# Mutating a minibinder against a bacterial CdiA-CT RNase A domain

The target, a CdiA-CT RNase A domain-containing protein from Bacillaceae: MPSKYRLSCLSSSFTDRATAEKVASKVLSNLNNKKAVAAWISNPQSKSKLVLSYEGAEVIGRGVKRDSTTVESMTNARIVLKKDGTGNYILTGYPN

The starting minibinder, 75 residues long: ESFAAEMFKEKTERFSRHGKFIESKKEGNIIVKVFEDDDSTFALAYDPKKKHFLNFMSPKSKYMLDYALLVAKQQ

In silico complex, binder last:
């Protein structure tokens, strides 16, 4: 089967390190996200990864969406956290 | 070092610690590395000439290498 129809992903990168760090900081400081992280960590039945969303108005990166072959500017992002003992860390982040 | 090179190095190290290295391939200038954890496949594509870096994440898939190469070549 063609793999490109089976992947629910996109390929992207942030503009630069400062932008990536600012997005991550905003995502992690958001009150609703803090509540989601706390609930996720305190639940031993929850999955090992948590995806947090960022929605912005300014371009923060570029990439190719799964239905396209064209590079597009992107204003949104996802930050993926991973459980690590009783804590967590940022596994990865990417624009979308 | 460019931002693309920094990201490729940093995420290679992070994904190596986090999950399992599956495979790597260099095709022309493009280097792709593929990793897996318990429920996902990740890939990193890097072109040192164009200074491009791309991050890929999906549910587990044996086709991630082919997909990442296809996308990276179109950059």
């Amino acid at each position: 089967m063609p793999s490109k129809y089976r992947l629910s992903c996109l390929s992207s990168s942030f503009t630069d390190r400062a932008t990536a760090e600012k997005v991550a900081s905003k995502v992690l400081s958001n009150l609703n996200n803090k509540k989601a992280v706390a609930a996720w960590i305190s639940n031993p039945q929850s999955k090992s990864k948590l995806v947090l969303s960022y929605e912005g108005a300014e371009v923060i990166g570029r990439g190719v969406k799964r239905d396209s072959t064209t590079v597009e500017s992107m204003t949104n992002a996802r930050i993926v956290l991973k459980k690590d003992g009783t804590g967590n860390y940022i596994l990865t982040g990417y624009p979308n | 070092e460019s931002f693309a090179a920094e990201m490729f190095k940093e995420k290679t190290e992070r994904f190596s610690r986090h999950g399992k290295f599956i495979e790597s391939k260099k095709e022309g200038n493009i280097i792709v590395k593929v990793f897996e954890d318990d429920d996902s496949t990740f890939a990193l594509a890097y072109d040192p000439k164009k200074k491009h870096f791309l991050n890929f994440m999906s549910p587990k898939s044996k086709y991630m290498l082919d997909y990442a190469l296809l996308v990276a070549k179109q950059q």

In the starting model, binder strand 4 paired with the target strand around Ser12 and Ser13. Binder helix 1 ran from target Arg17 across Thr92, Leu91 and Tyr89, while an acidic binder loop, Asp37 to Asp39, met target Lys49. Binder helix 2 rested against target Leu7, Cys9 and Val64. All structures and binding changes here were computed, and none was measured in the lab. Each variant was built on the best design so far, called the template.

1. The Phe56Trp+Met57Gln variant was predicted to bind about as well as the template, which was kept. On binder strand 4, Trp56 added contact with target Cys9 and a hydrogen bond to Ser11. Gln57 only grazed target Lys49 and Val80, where methionine had packed, so a gain and a loss may have cancelled.

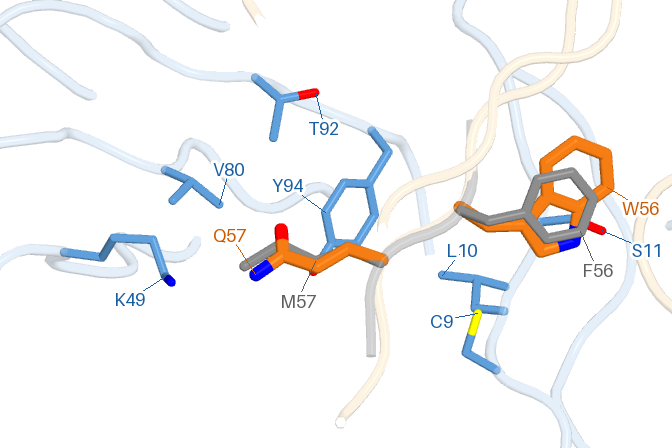
Phe56Trp+Met57Gln near target Cys9, Ser11, Lys49 and Val80, with old side chains gray, new ones orange and target residues blue. In every panel, a dashed line is a polar contact in that particular model; the discussion ignores those that don't recur across predictions.

2. With Glu6Asp+Leu54Arg, the modelled binder held the target about as firmly, and the template stood. The shorter Asp6 in helix 1 lost the salt bridge to target Arg17. Arg54 in strand 4 preserved leucine's packing against target Ser11 and Ser12 and added a hydrogen bond to Ser13, perhaps in compensation.

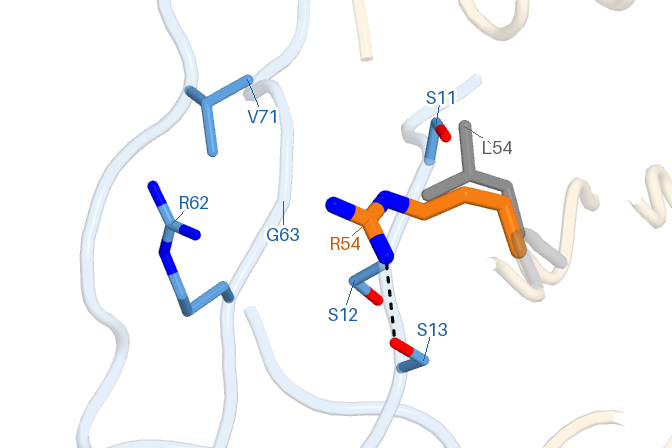
Leu54Arg beside target Ser11, Ser12 and Ser13.

3. When the binder acquired Leu54His+Ser58Glu, the complex was predicted to be more stable, and this became the template. His54 exchanged leucine's packing for a hydrogen bond to target Ser11. Glu58 stayed against target Cys9, as serine had, and reached target Arg66 with a salt bridge. Both gave strand 4 a complementary polar partner, so either could have contributed.

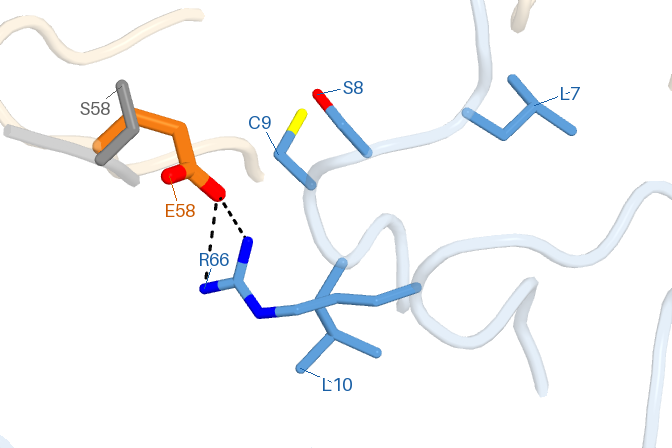
Ser58Glu with target Cys9 and Arg66.

4. Once Ser61Asn was introduced, computed binding was neither tighter nor weaker, and the mutation was set aside. Neither side chain at this binder loop position made lasting contact with the target.

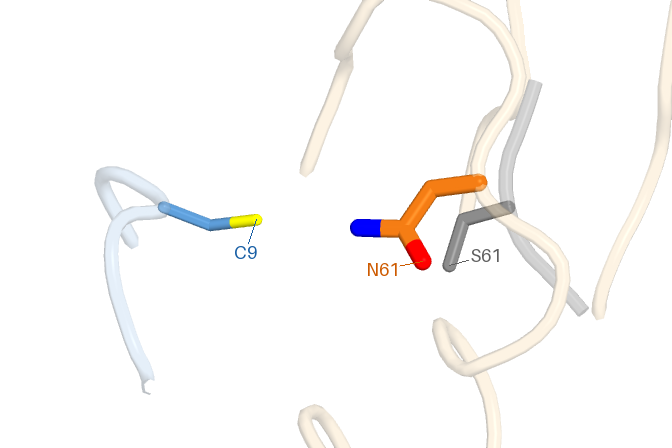
Ser61Asn near target Cys9.

5. On making Asn55Leu+Phe56Glu, predicted recognition of the target deteriorated, and the pair was dropped. Leu55 lay against target Thr92 but lost asparagine's hydrogen bonds to Ser12, including the one between backbones. Glu56 hydrogen-bonded to target Ser11 but gave up phenylalanine's contact with Cys9. Disturbed strand pairing was a plausible cause, although neither mutation was tested alone.

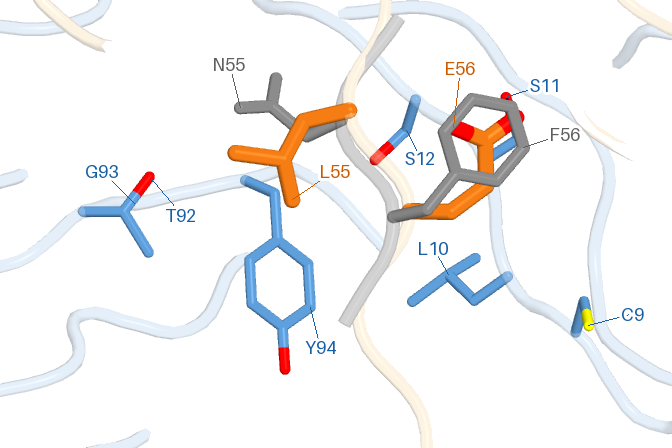
Asn55Leu+Phe56Glu among target Cys9, Ser11, Ser12 and Thr92.

6. The Gly19Leu variant, set against the template, was a stronger predicted binder and replaced it. Glycine, in the loop after helix 1, had made no steady contact, whereas leucine reached target Lys82 and Leu91. Binder Asp37 also gained packing against target Lys49, and binder Asp38 a salt bridge to target Lys82. The benefit may have come from added nonpolar contact, a better-seated acidic loop, or both.

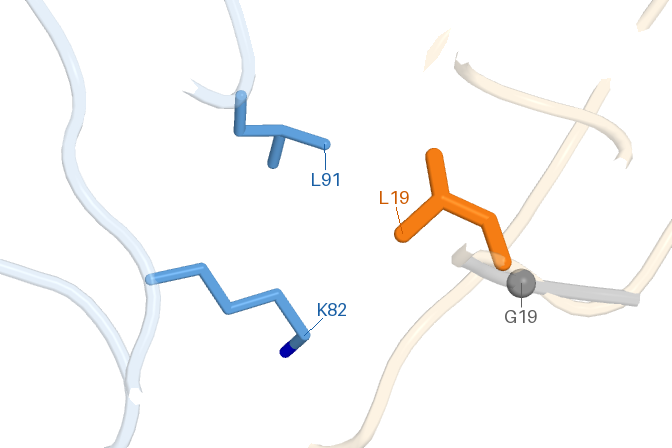
Gly19Leu with target Lys82 and Leu91.

7. With His18Leu, the binder was predicted to hold the target less firmly, so histidine stayed. At the end of helix 1, leucine touched target Tyr89 and Leu91 but could not supply histidine's hydrogen bond to Tyr89. Binder Arg14 also lost its packing against target Leu91, suggesting that leucine competed with its helical neighbour for that surface.

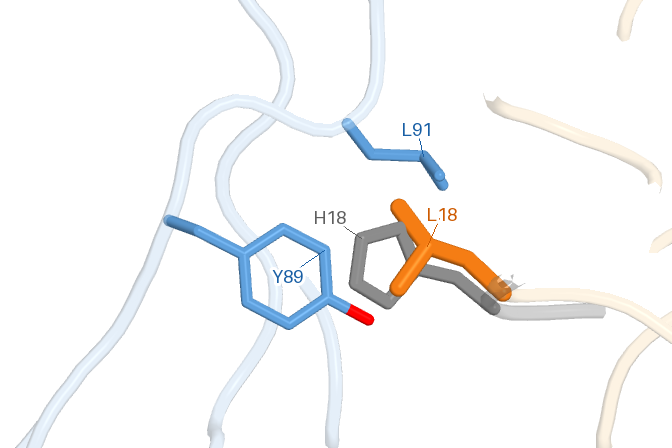
His18Leu beside target Tyr89 and Leu91.

8. When the binder took on His18Val+Ser61Asn, the modelled complex was more stable, and both mutations were carried forward. Val18 retained the packing against target Tyr89 without the hydrogen bond, while Asn61 merely brushed target Cys9. Since Ser61Asn had been neutral on an earlier template, valine was the likelier contributor. Its compact shape may have fitted where leucine's longer one did not.

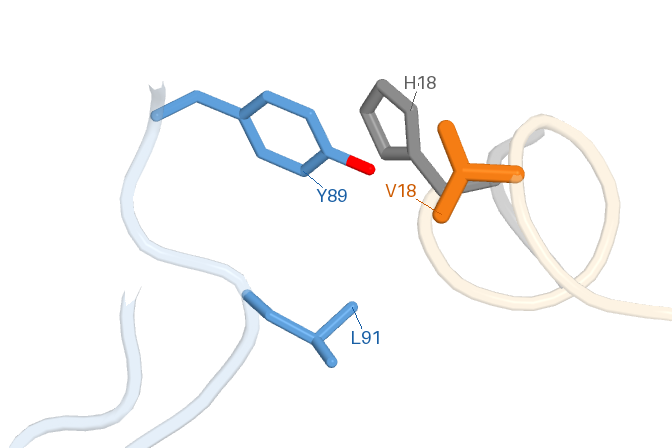
His18Val beside target Tyr89 and Leu91.

9. Once Glu10Tyr+Phe42Asn was introduced, the design became a far weaker binder in the prediction and was discarded. In the template, Glu10 of helix 1 formed a salt bridge with target Arg17, and Phe42 of strand 3 lay against target Lys49 and Leu91. The variant could not be placed reliably, leaving its contacts unknown. Losing the charge pair, the aromatic packing or both may have been responsible.

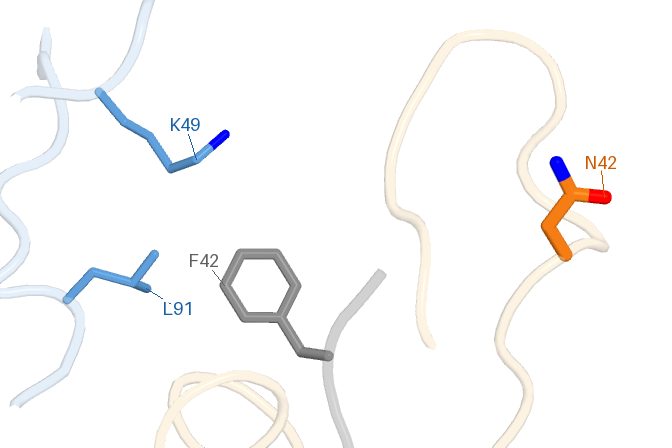
Phe42Asn, overlaid on the template's pose, with target Lys49 and Leu91.

10. After Lys11Leu+Val71Ile, predicted recognition improved, giving a new template. In helix 2, valine had scarcely reached target Ser11, while the larger Ile71 packed against both Ser11 and Val64. In helix 1, Leu11 made only glancing contact and gave up lysine's hydrogen bonds to target Thr92 and the Gly93 backbone. Binder Asn55 took over both partners, so removing lysine may have made room for it.

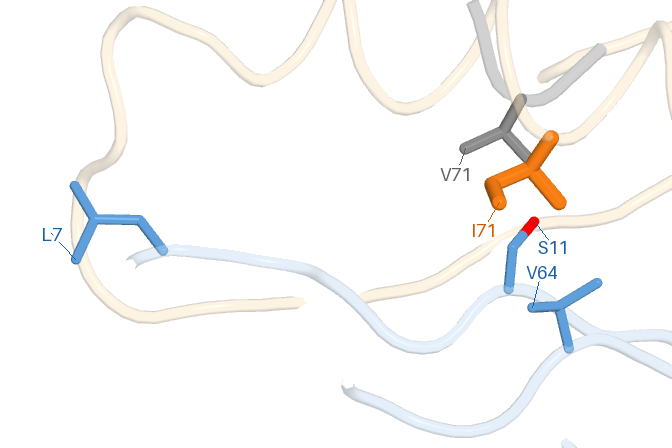
Val71Ile with target Leu7, Ser11 and Val64.

11. The Val18His variant was a weaker predicted binder than the template and was not kept. Histidine regained its hydrogen bond to target Tyr89, and binder Leu19 regained contact with target Lys82 and Leu91. However, binder His54 and Phe56 lost packing along target Leu10 to Ser12. This reversion isolated valine's advantage, which may have lain in letting strand 4 sit closer.

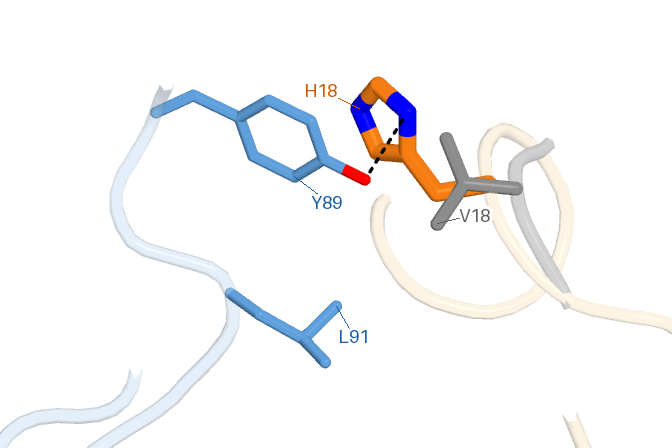
Val18His beside target Tyr89 and Leu91.

12. With Val18His+His54Leu, the modelled binder held the target less firmly, leaving the template unchanged. His18 again bonded to target Tyr89, but Leu54 lost the hydrogen bond to target Ser11 and the contact with Ser12. Binder Asn55 also lost its backbone pairing with target Ser12. Because Val18His was unfavorable alone, the cost of His54Leu remained uncertain.

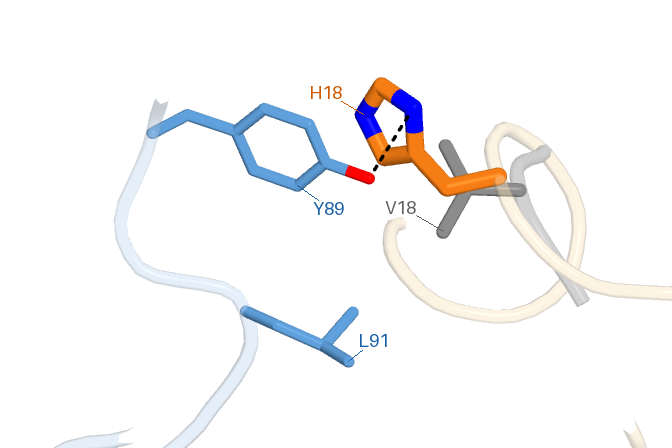
Val18His in the double variant, with target Tyr89 and Leu91.

13. When the binder acquired Asp37Tyr, the complex was predicted to be far less stable, and aspartate was retained. This loop residue had formed salt bridges with both target Lys49 and Lys82. No dependable pose emerged for the variant, but a bulky neutral ring was presumably a poor substitute for a small carboxylate between two positive charges.

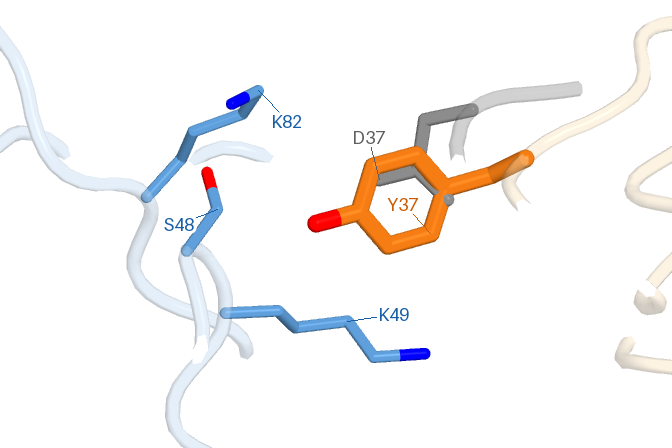
Asp37Tyr with target Ser48, Lys49 and Lys82.

14. Once Phe56Thr+Glu58Trp was introduced, predicted binding stayed about the same, as did the template. Thr56 replaced phenylalanine's packing along target Cys9 to Ser11 with a hydrogen bond to Ser11. Trp58 lost the salt bridge but spread over target Ser8, Cys9, Leu10 and Arg66. The new ring may have made up for the one removed.

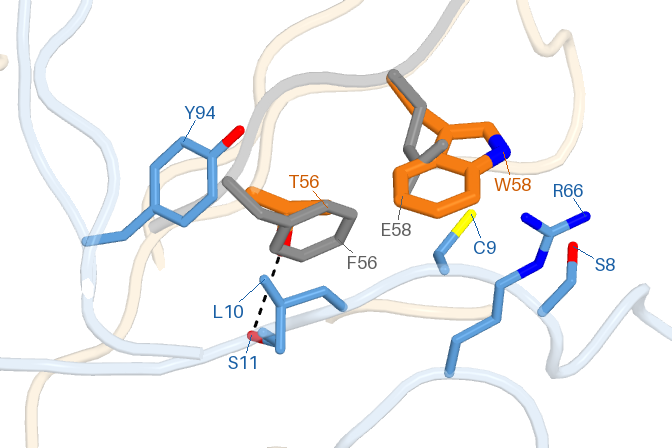
Phe56Thr+Glu58Trp along target Ser8 to Ser11 and Arg66.

15. On making Arg14Phe+Asn55Glu, computed recognition deteriorated, and neither mutation was kept. Phe14 in helix 1 contacted target Tyr89 and Leu91 but lacked arginine's hydrogen bond to the Leu91 backbone. Glu55 still bonded to target Thr92, but no longer to the backbones of Ser12 and Gly93. As in variant 5, replacing binder Asn55 coincided with lost strand pairing.

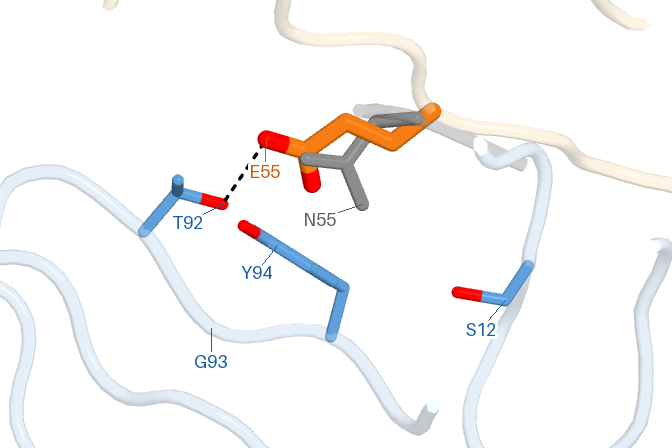
Asn55Glu among target Ser12, Thr92, Gly93 and Tyr94.

16. The Leu11Lys+Glu58Ser variant, set against the template, was predicted to be a weaker binder and was dropped. Lys11 reclaimed target Thr92 and Gly93 from binder Asn55. Ser58 touched target Leu7 but lost the Cys9 contact and the Arg66 salt bridge. The result agreed with variants 3 and 10 without showing which reversion mattered more.

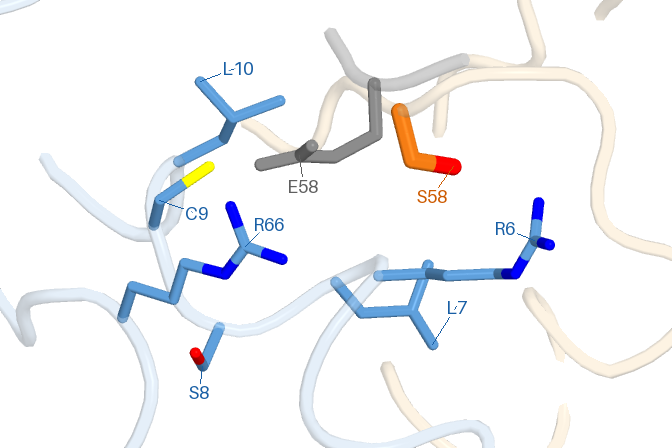
Glu58Ser with target Leu7, Cys9 and Arg66.

The best design was variant 10, predicted to bind far better than the start. It carried Lys11Leu+His18Val+Gly19Leu+Leu54His+Ser58Glu+Ser61Asn+Val71Ile.

Its sequence was: ESFAAEMFKELTERFSRVLKFIESKKEGNIIVKVFEDDDSTFALAYDPKKKHFHNFMEPKNKYMLDYALLIAKQQ

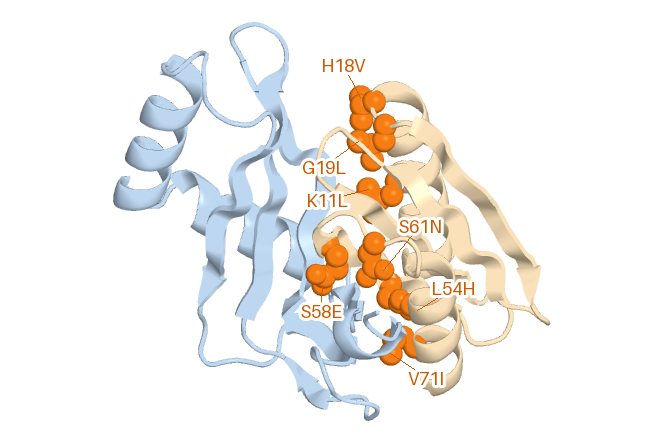
The final complex, with the target pale blue, the binder pale orange and side chains that differ from the start as orange spheres.

Overall, the predictions favored a binder that paired strand 4 with target Ser12 and Ser13 and met the surrounding positive charges with acids. Binder Asp37, between target Lys49 and Lys82, had the clearest support. Binder Glu58 facing target Arg66, and Glu10 facing target Arg17, fitted the same pattern, although both were changed only in pairs. On strand 4, the favored arrangement used His54 and Asn55 for hydrogen bonds and Phe56 and Met57 for packing, with some tolerance at positions 54 and 56 to 58.

Around target Tyr89 and Leu91, the predictions favored a compact valine at binder position 18, alongside binder Arg14, Phe15 and Phe42. Leucine was preferred to glycine at 19, though its direct contacts did not persist in the final model, and Leu11 and Ile71 were favored together. The changes to avoid were histidine or leucine at 18, a bulky neutral residue at 37 and, on the evidence of paired mutations, replacing Asn55 or removing Glu10 and Phe42 together.